# Editing a minibinder against a GreA/GreB family elongation factor

The target is a GreA/GreB family elongation factor from Actinomycetes.

Target sequence: MSDQKDTVWMTAATLASLEAELEELGRRADADADRLREIELRDLIRRAEVGAKPDDGLVEPGMTVTVRFTRDGSEETFLLGSRELVKQGGQVDLDVYSPSSPLGAAITGRSVGETVSFAAPNGSTLEVAVVSAVPFG

Starting binder: SLERLRRRLRRYIEERMQRLELSEDGVRVEFEFRDGRLLYRIRAPRRLSDFERDQLSEFKMFMIGQKYLYDDYYREYLRRNQ

Computed backbone of the complex, before any changes:
């Protein structure tokens, strides 16, 4: 459980890119900024969780999630995660919501079929039902 | 009154829009009040950067909140004025 909280989900392509950046910095780094970046990269790579998540209906980073706003029935489909950590080749066509965003935080750890409430950025209470959660990729 | 509410919400939405870090030369957010509904759309005549997309994702959630707030007030306005 605690190891899960410390991990950072990303695509395999993103991990490979981070590893390449670290190797490049190791060849040339003598600046303080490069040393700080090396520390950041080593930490991020150490925490990396890579690959498709289990197709078990659990909402977690790495899932493509569809929610329904219960008040008006509208739906939103998005990737739960960090856009920076899923972009290989620079292109993600889905909306991306961070697990720390109000919506992302409310649904992380829930399963398909659950309904949750959370505060919108303007303070209004929103309610969504988790309609689907499938592995990205 | 309803018009006073609409003016307050319009101002608040516009202030929030000004905080978006969007390029001024292509991306626009348009919104209007139509009876009990607050409608909006994002016009982007070009491909958005990842940073711009992240900004707009948060703004969309703010606007959903504004839609519900306005809908609540409009329903109460109708109830009180019947």
């Amino acid at each position: 459980m605690s190891d899960q909280k410390d991990t950072v989900w990303m695509t395999a392509a993103t991990l490979a890119s981070l590893e390449a950046e670290l190797e490049e910095l190791g060849r040339r780094a003598d600046a303080d900024a490069d040393r700080l970046r090396e520390i950041e990269l080593r930490d991020l790579i150490r925490r990396a969780e890579v690959g498709a998540k289990p197709d078990d209906g659990l909402v977690e980073p790495g899932m493509t999630v569809t929610v329904r706003f219960t008040r008006d029935g509208s739906e939103e489909t998005f990737l739960l995660g960090s856009r920076e950590l899923v972009k290989q080749g620079g292109q993600v066509d889905l909306d991306v919501y961070s697990p720390s965003s109000p919506l992302g935080a409310a649904i992380t750890g829930r399963s398909v079929g659950e309904t949750v409430s959370f505060a919108a950025p303007n303070g209004s209470t929103l309610e969504v039902a988790v309609v689907s959660a499938v592995p990205f990729g | 009154s309803l018009e006073r509410l609409r003016r307050r919400l319009r101002r608040y939405i516009e202030e929030r829009m000004q905080r978006l870090e969007l390029s001024e030369d292509g991306v626009r957010v348009e919104f209007e009040f139509r009876d009990g509904r607050l409608l909006y759309r994002i016009r982007a005549p070009r491909r958005l950067s990842d940073f711009e997309r992240d900004q707009l994702s948060e703004f969309k959630m703010f606007m959903i909140g504004q839609k519900y707030l306005y809908d609540d007030y409009y329903r109460e306005y109708l109830r009180r004025n019947q």

Every structure and outcome here is a computational prediction, not a laboratory measurement.

## Candidate 1

Problem: What do Phe62→Leu and Gln66→Arg do in the binder's second helix?

Solution: They make a far poorer predicted binder, with no reliable placement on the target. Phe62 originally rests against target loop residues Pro121 and Asn122, and Gln66 hydrogen-bonds to the latter. Either edit could be responsible. The parent sequence, meaning the best design so far, stays unchanged.

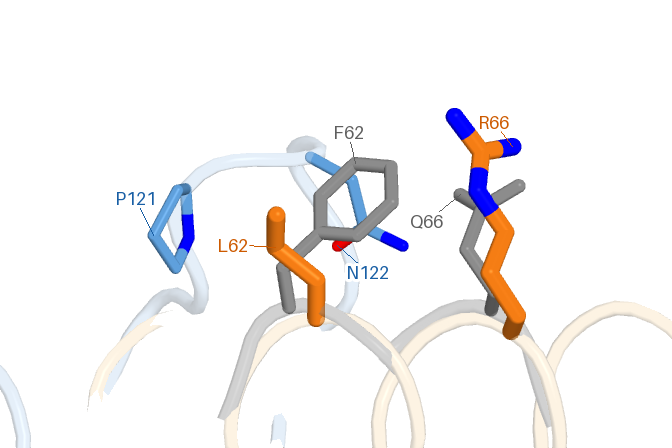
Phe62→Leu and Gln66→Arg beside target Pro121 and Asn122, with old side chains gray, new ones orange and target residues blue. Throughout, dashed lines are the polar contacts of just the one model drawn; the text goes by what most predictions agree on, which may be fewer bonds.

## Candidate 2

Problem: Does Arg53→Lys, in helix 2, matter?

Solution: It is predicted to be neutral and is not kept. Lysine remains against the like-charged target Arg83, trading a hydrogen bond to the target's Val92 backbone for a salt bridge with its Asp93. These changes may cancel.

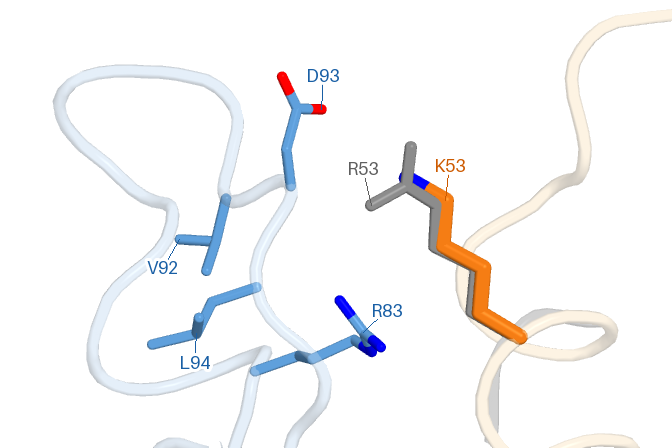
Arg53→Lys near target Arg83, Val92 and Asp93.

## Candidate 3

Problem: How does Ile64→Val, in helix 2, fare?

Solution: The edit is predicted to be harmless, but is not adopted. Both side chains lie against target strand residues Phe69 and Leu126, suggesting that the smaller valine covers this hydrophobic patch adequately.

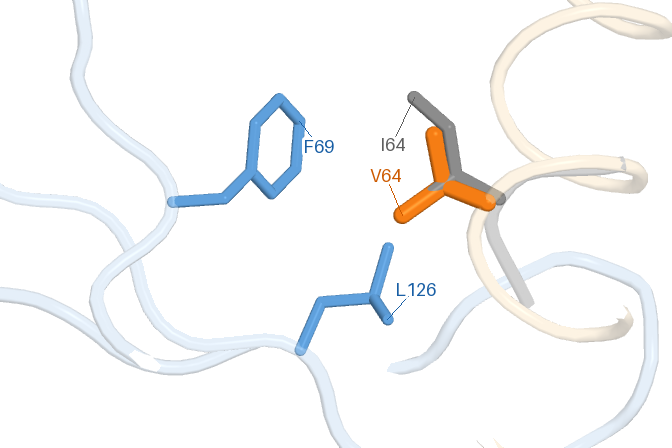
Ile64→Val beside target Phe69 and Leu126.

## Candidate 4

Problem: What follows from Gly65→His in helix 2?

Solution: It is expected to reduce affinity greatly, and no dependable complex emerges. In the parent sequence, which stands, the backbone of Gly65 hydrogen-bonds to target Asn122 and Ser124. Having no side chain probably permits that close approach.

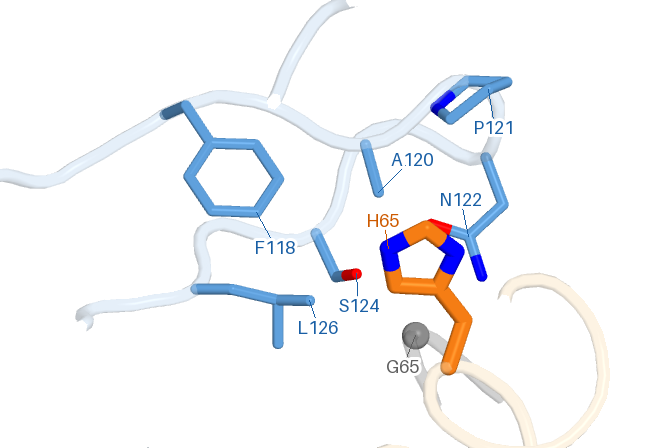
Gly65→His among target Ala120, Asn122, Ser124 and Leu126.

## Candidate 5

Problem: What about Tyr12→Thr in helix 1 with Arg75→Lys in helix 2?

Solution: Predicted binding is about the same, and neither edit is kept. Threonine loses the tyrosine's faint contact with target Asn122, while lysine preserves a positive charge near target Arg71, so any repulsion presumably persists.

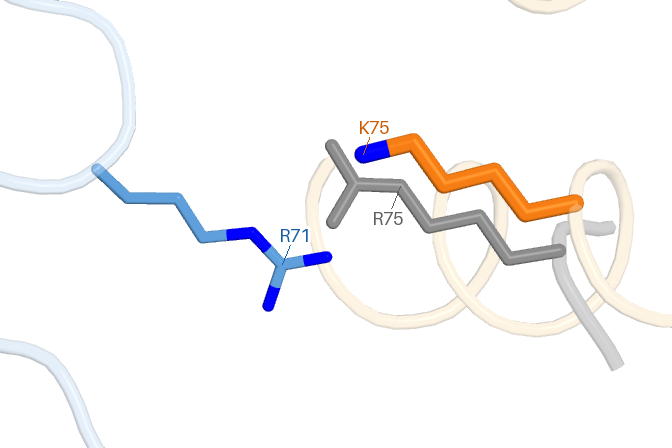
Arg75→Lys near target Arg71.

## Candidate 6

Problem: How does Tyr12→Phe compare with the parent sequence?

Solution: It is computed to be neutral and is set aside. Phenylalanine makes no lasting target contact, so the tyrosine's brush with target Asn122 seems dispensable. Binder Asp71 also loses its salt bridge to target Arg71, without evident cost.

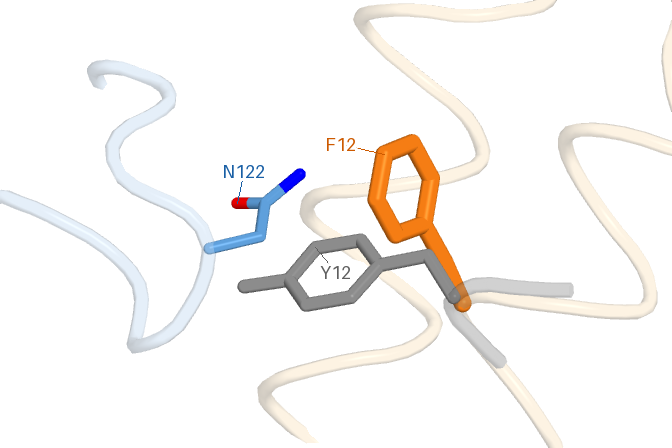
Tyr12→Phe near target Asn122.

## Candidate 7

Problem: What comes of Phe51→Tyr, Gln66→Met and Leu69→Ile, all in helix 2?

Solution: The set is computed to be unfavorable and is dropped. Binder position 51 stays out of steady contact, and position 69 still grazes target Asn122 and Ser124. Methionine sits against Asn122 but lacks glutamine's hydrogen bond, a plausible though unisolated cause.

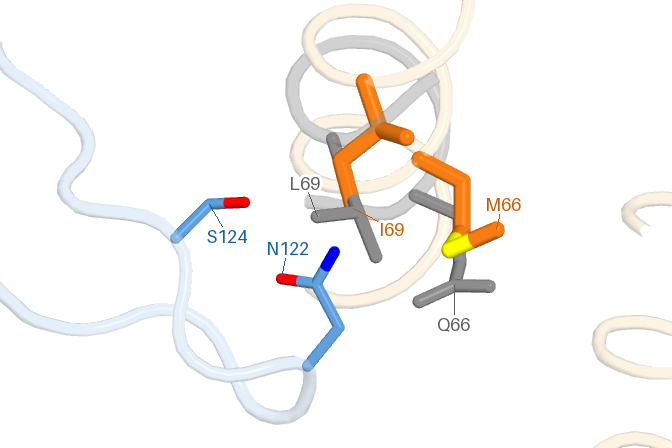
Gln66→Met and Leu69→Ile beside target Asn122 and Ser124.

## Candidate 8

Problem: How do Met61→Ile, Ile64→Met and Gly65→Tyr fare together in helix 2?

Solution: They are predicted to be highly deleterious and are discarded, with no trustworthy binding mode. The parent's flexible Met61 nestles among target Phe69, Tyr97, Leu103, Phe118 and Pro121. Branched isoleucine may fit poorly there, or tyrosine may crowd glycine's site; the three effects cannot be separated.

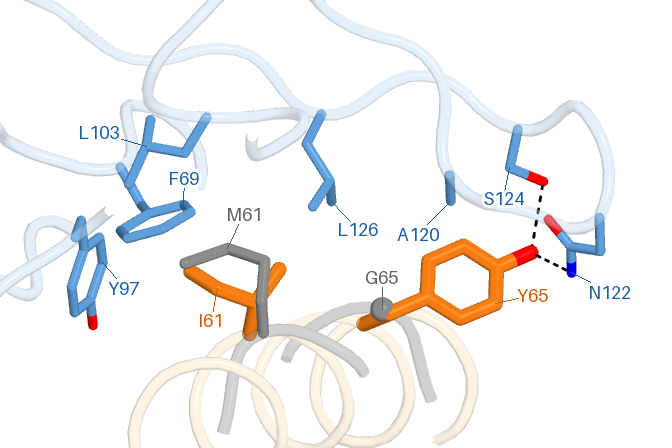
Met61→Ile and Gly65→Tyr among target Phe69, Tyr97, Leu103 and Asn122.

## Candidate 9

Problem: What happens when Arg16→Met, in helix 1, joins Arg53→Lys and Gly65→His?

Solution: This is a poorer predicted binder, so the parent sequence stands. Binder position 16 loses its light touch on target Pro121, and Lys53 hydrogen-bonds to target Gln91. His65 meets target Ala120 and Leu126, but glycine's backbone hydrogen bonds vanish, and binder Met61 leaves target Phe118 and Pro121. Histidine may be wedging the surfaces apart.

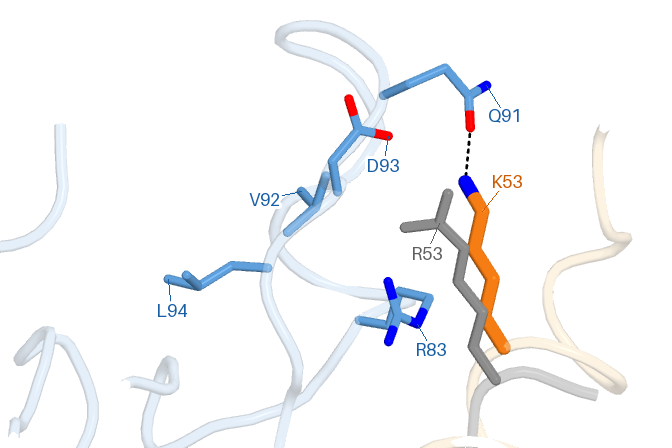
Arg53→Lys near target Arg83, Gln91 and Val92.

## Candidate 10

Problem: What is the effect of Ser57→Met, Gly65→Leu and Tyr68→Asp in helix 2?

Solution: Affinity is expected to fall sharply, and the candidate, lacking a credible placement, is dropped. It replaces the serine beside target Tyr97, adds bulk at the glycine, and puts a charge where a ring lay against target Phe69, Arg71 and Leu126. Any of these could contribute.

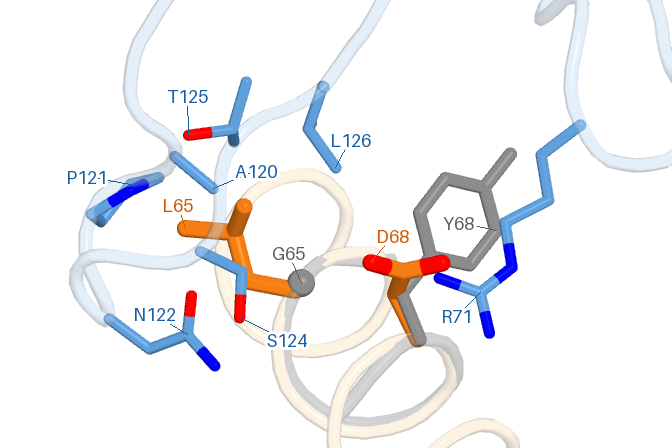
Gly65→Leu and Tyr68→Asp, overlaid on the parent's pose, near target Arg71, Asn122 and Leu126.

## Candidate 11

Problem: What about Tyr12→Trp in helix 1, with Glu58→Phe and Tyr68→Gly in helix 2?

Solution: The trio is predicted to be very harmful and is rejected, its bound position uncertain. The parent's Tyr12 and Glu58 only skim the target, whereas Tyr68 is well packed. Glycine removes that ring and tends to destabilize helices, though the two bulky newcomers might also interfere.

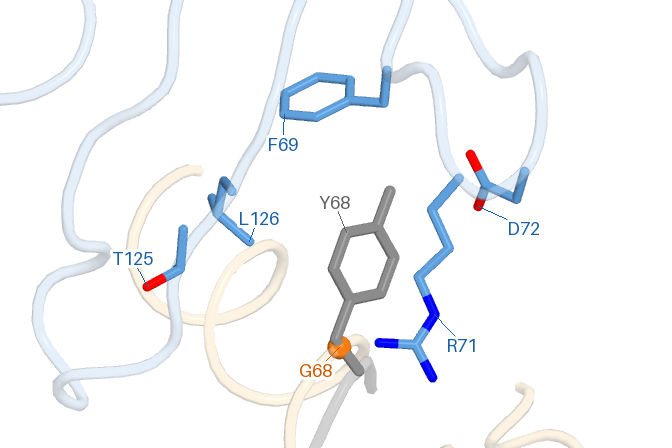
Tyr68→Gly, overlaid on the parent's pose, near target Phe69, Arg71 and Leu126.

## Candidate 12

Problem: How do Met61→Tyr and Ile64→Leu perform?

Solution: A much poorer predicted binder results, with no convincing docking, and it is not kept. Both original residues touch target Phe69 within a hydrophobic patch. The replacements are also largely nonpolar, so shape probably matters alongside hydrophobicity.

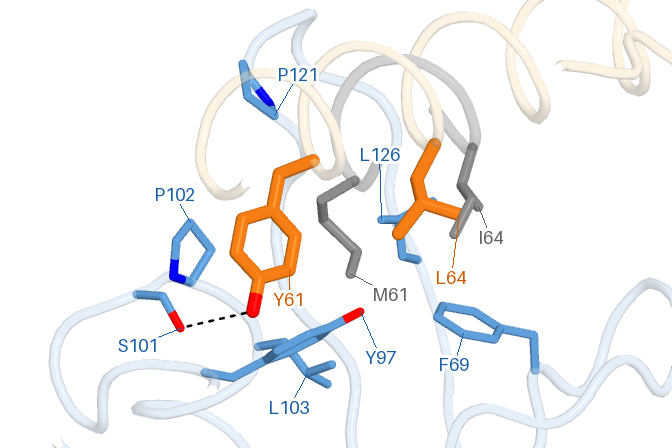
Met61→Tyr and Ile64→Leu among target Phe69, Tyr97, Leu103 and Leu126.

## Candidate 13

Problem: What do Phe62→Arg, Ile64→Glu and Asp71→Asn do in helix 2?

Solution: They are computed to be strongly unfavorable and are discarded; no reliable complex forms in the model. Charges replace nonpolar groups facing target Pro121, Phe69 and Leu126, where burial is probably costly. Asparagine also cannot keep the salt bridge to target Arg71.

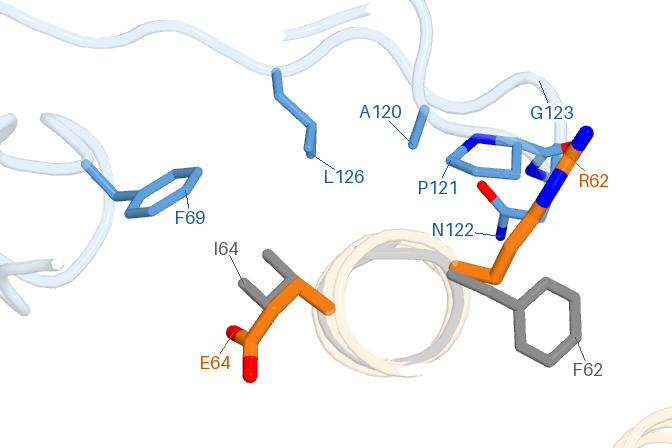
Phe62→Arg and Ile64→Glu, overlaid on the parent's pose, near target Phe69, Pro121 and Leu126.

## Candidate 14

Problem: Does Lys67→Tyr, in helix 2, make a difference?

Solution: Expected affinity hardly changes, so lysine stays. Tyrosine leans on target Asp72, which lysine scarcely reaches. A ring against a charged loop residue may simply offer little.

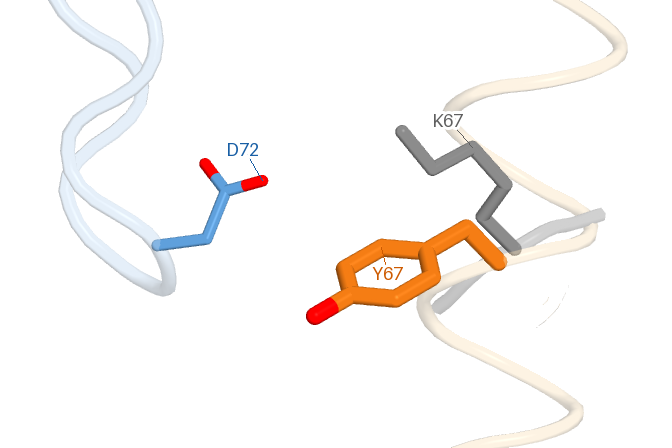
Lys67→Tyr beside target Asp72.

## Candidate 15

Problem: What follows from Ser57→Asn in helix 2?

Solution: It is predicted to be beneficial and enters the parent sequence. Asparagine retains the contact with target Tyr97 and adds a hydrogen bond to the backbone of target Val96. Its longer amide side chain probably reaches a loop partner that serine cannot.

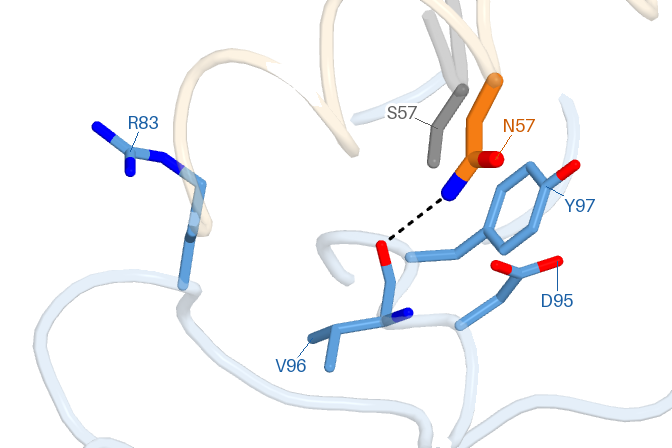
Ser57→Asn beside target Val96 and Tyr97.

## Candidate 16

Problem: With Asn57 in place, how do Arg53→Lys, Phe59→Leu and Ile64→Val fare in helix 2?

Solution: Together they are expected to enhance affinity, and all carry forward. Lys53 exchanges the hydrogen bond to target Val92 for one to target Gln91 and settles against target Arg83. Val64 keeps isoleucine's partners, position 59 has no stable target contact either way, and binder Met61 loses touch with target Tyr97. The edits at 53 and 64 were each neutral earlier, and the contacts do not clearly explain the gain.

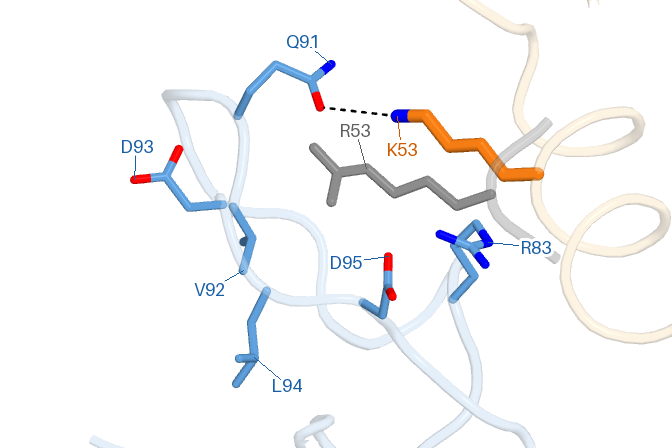
Arg53→Lys near target Arg83, Gln91 and Val92.

## Candidate 17

Problem: What comes of Arg16→Tyr in helix 1 with Glu58→Asp in helix 2?

Solution: The pair gives a better predicted binder and is kept. Tyr16 rests on target Pro121, which arginine only grazed, while the shorter Asp58 largely withdraws from it. Binder Gln66 gains packing against target Asn122, and binder Lys67 loses a salt bridge to target Asp72. Aromatic rings pair well with proline, which may explain the result, but neither edit is tested alone.

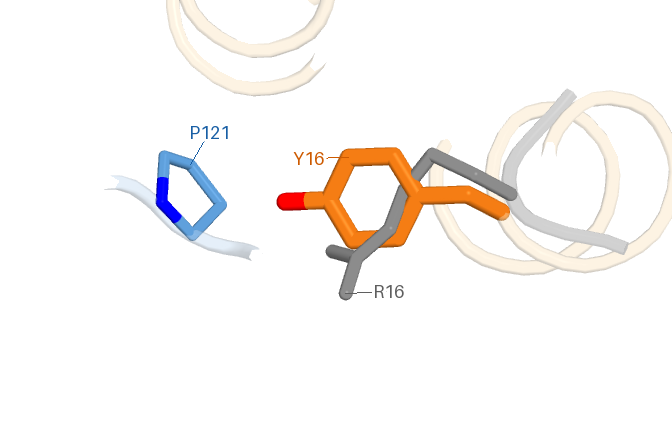
Arg16→Tyr beside target Pro121.

## What this target wants

Candidate 17 is the best overall and a far better predicted binder than the start. It carries Arg16→Tyr, Arg53→Lys, Ser57→Asn, Glu58→Asp, Phe59→Leu and Ile64→Val.

Final binder: SLERLRRRLRRYIEEYMQRLELSEDGVRVEFEFRDGRLLYRIRAPRRLSDFEKDQLNDLKMFMVGQKYLYDDYYREYLRRNQ

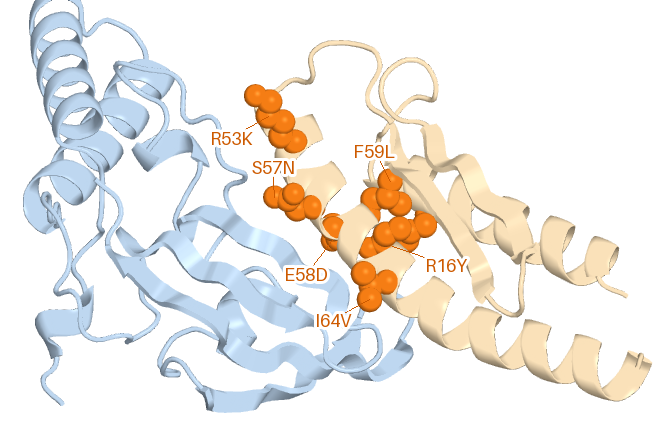
The final complex, with the target pale blue, the binder pale orange and side chains that differ from the start as orange spheres.

The predictions favor a hydrophobic center on helix 2: flexible Met61 among target Phe69, Leu103, Phe118 and Pro121, with valine or isoleucine at 64 and aromatic Tyr68 against target Leu126. Around the target's Pro121–Asn122 loop, they favor glycine at binder position 65, a hydrogen-bonding Gln66, and rings at 62 and 16. Of these preferences, only those at 64 and 65 rest on single edits.

Polar contacts complete the modelled interface. The amide of binder Asn57, the only individually supported gain, reaches the target backbone, while binder Asp50, Asp54, Lys60 and Asp72 pair with target Lys87, Arg83, Asp95 and Arg71, respectively.

The predictions argue against bulk at binder position 65 and, less directly, against reshaping 61, charging 62 or 64, or removing the ring at 68. Positions 12, 67 and 75 appear tolerant of some substitutions but show no gain.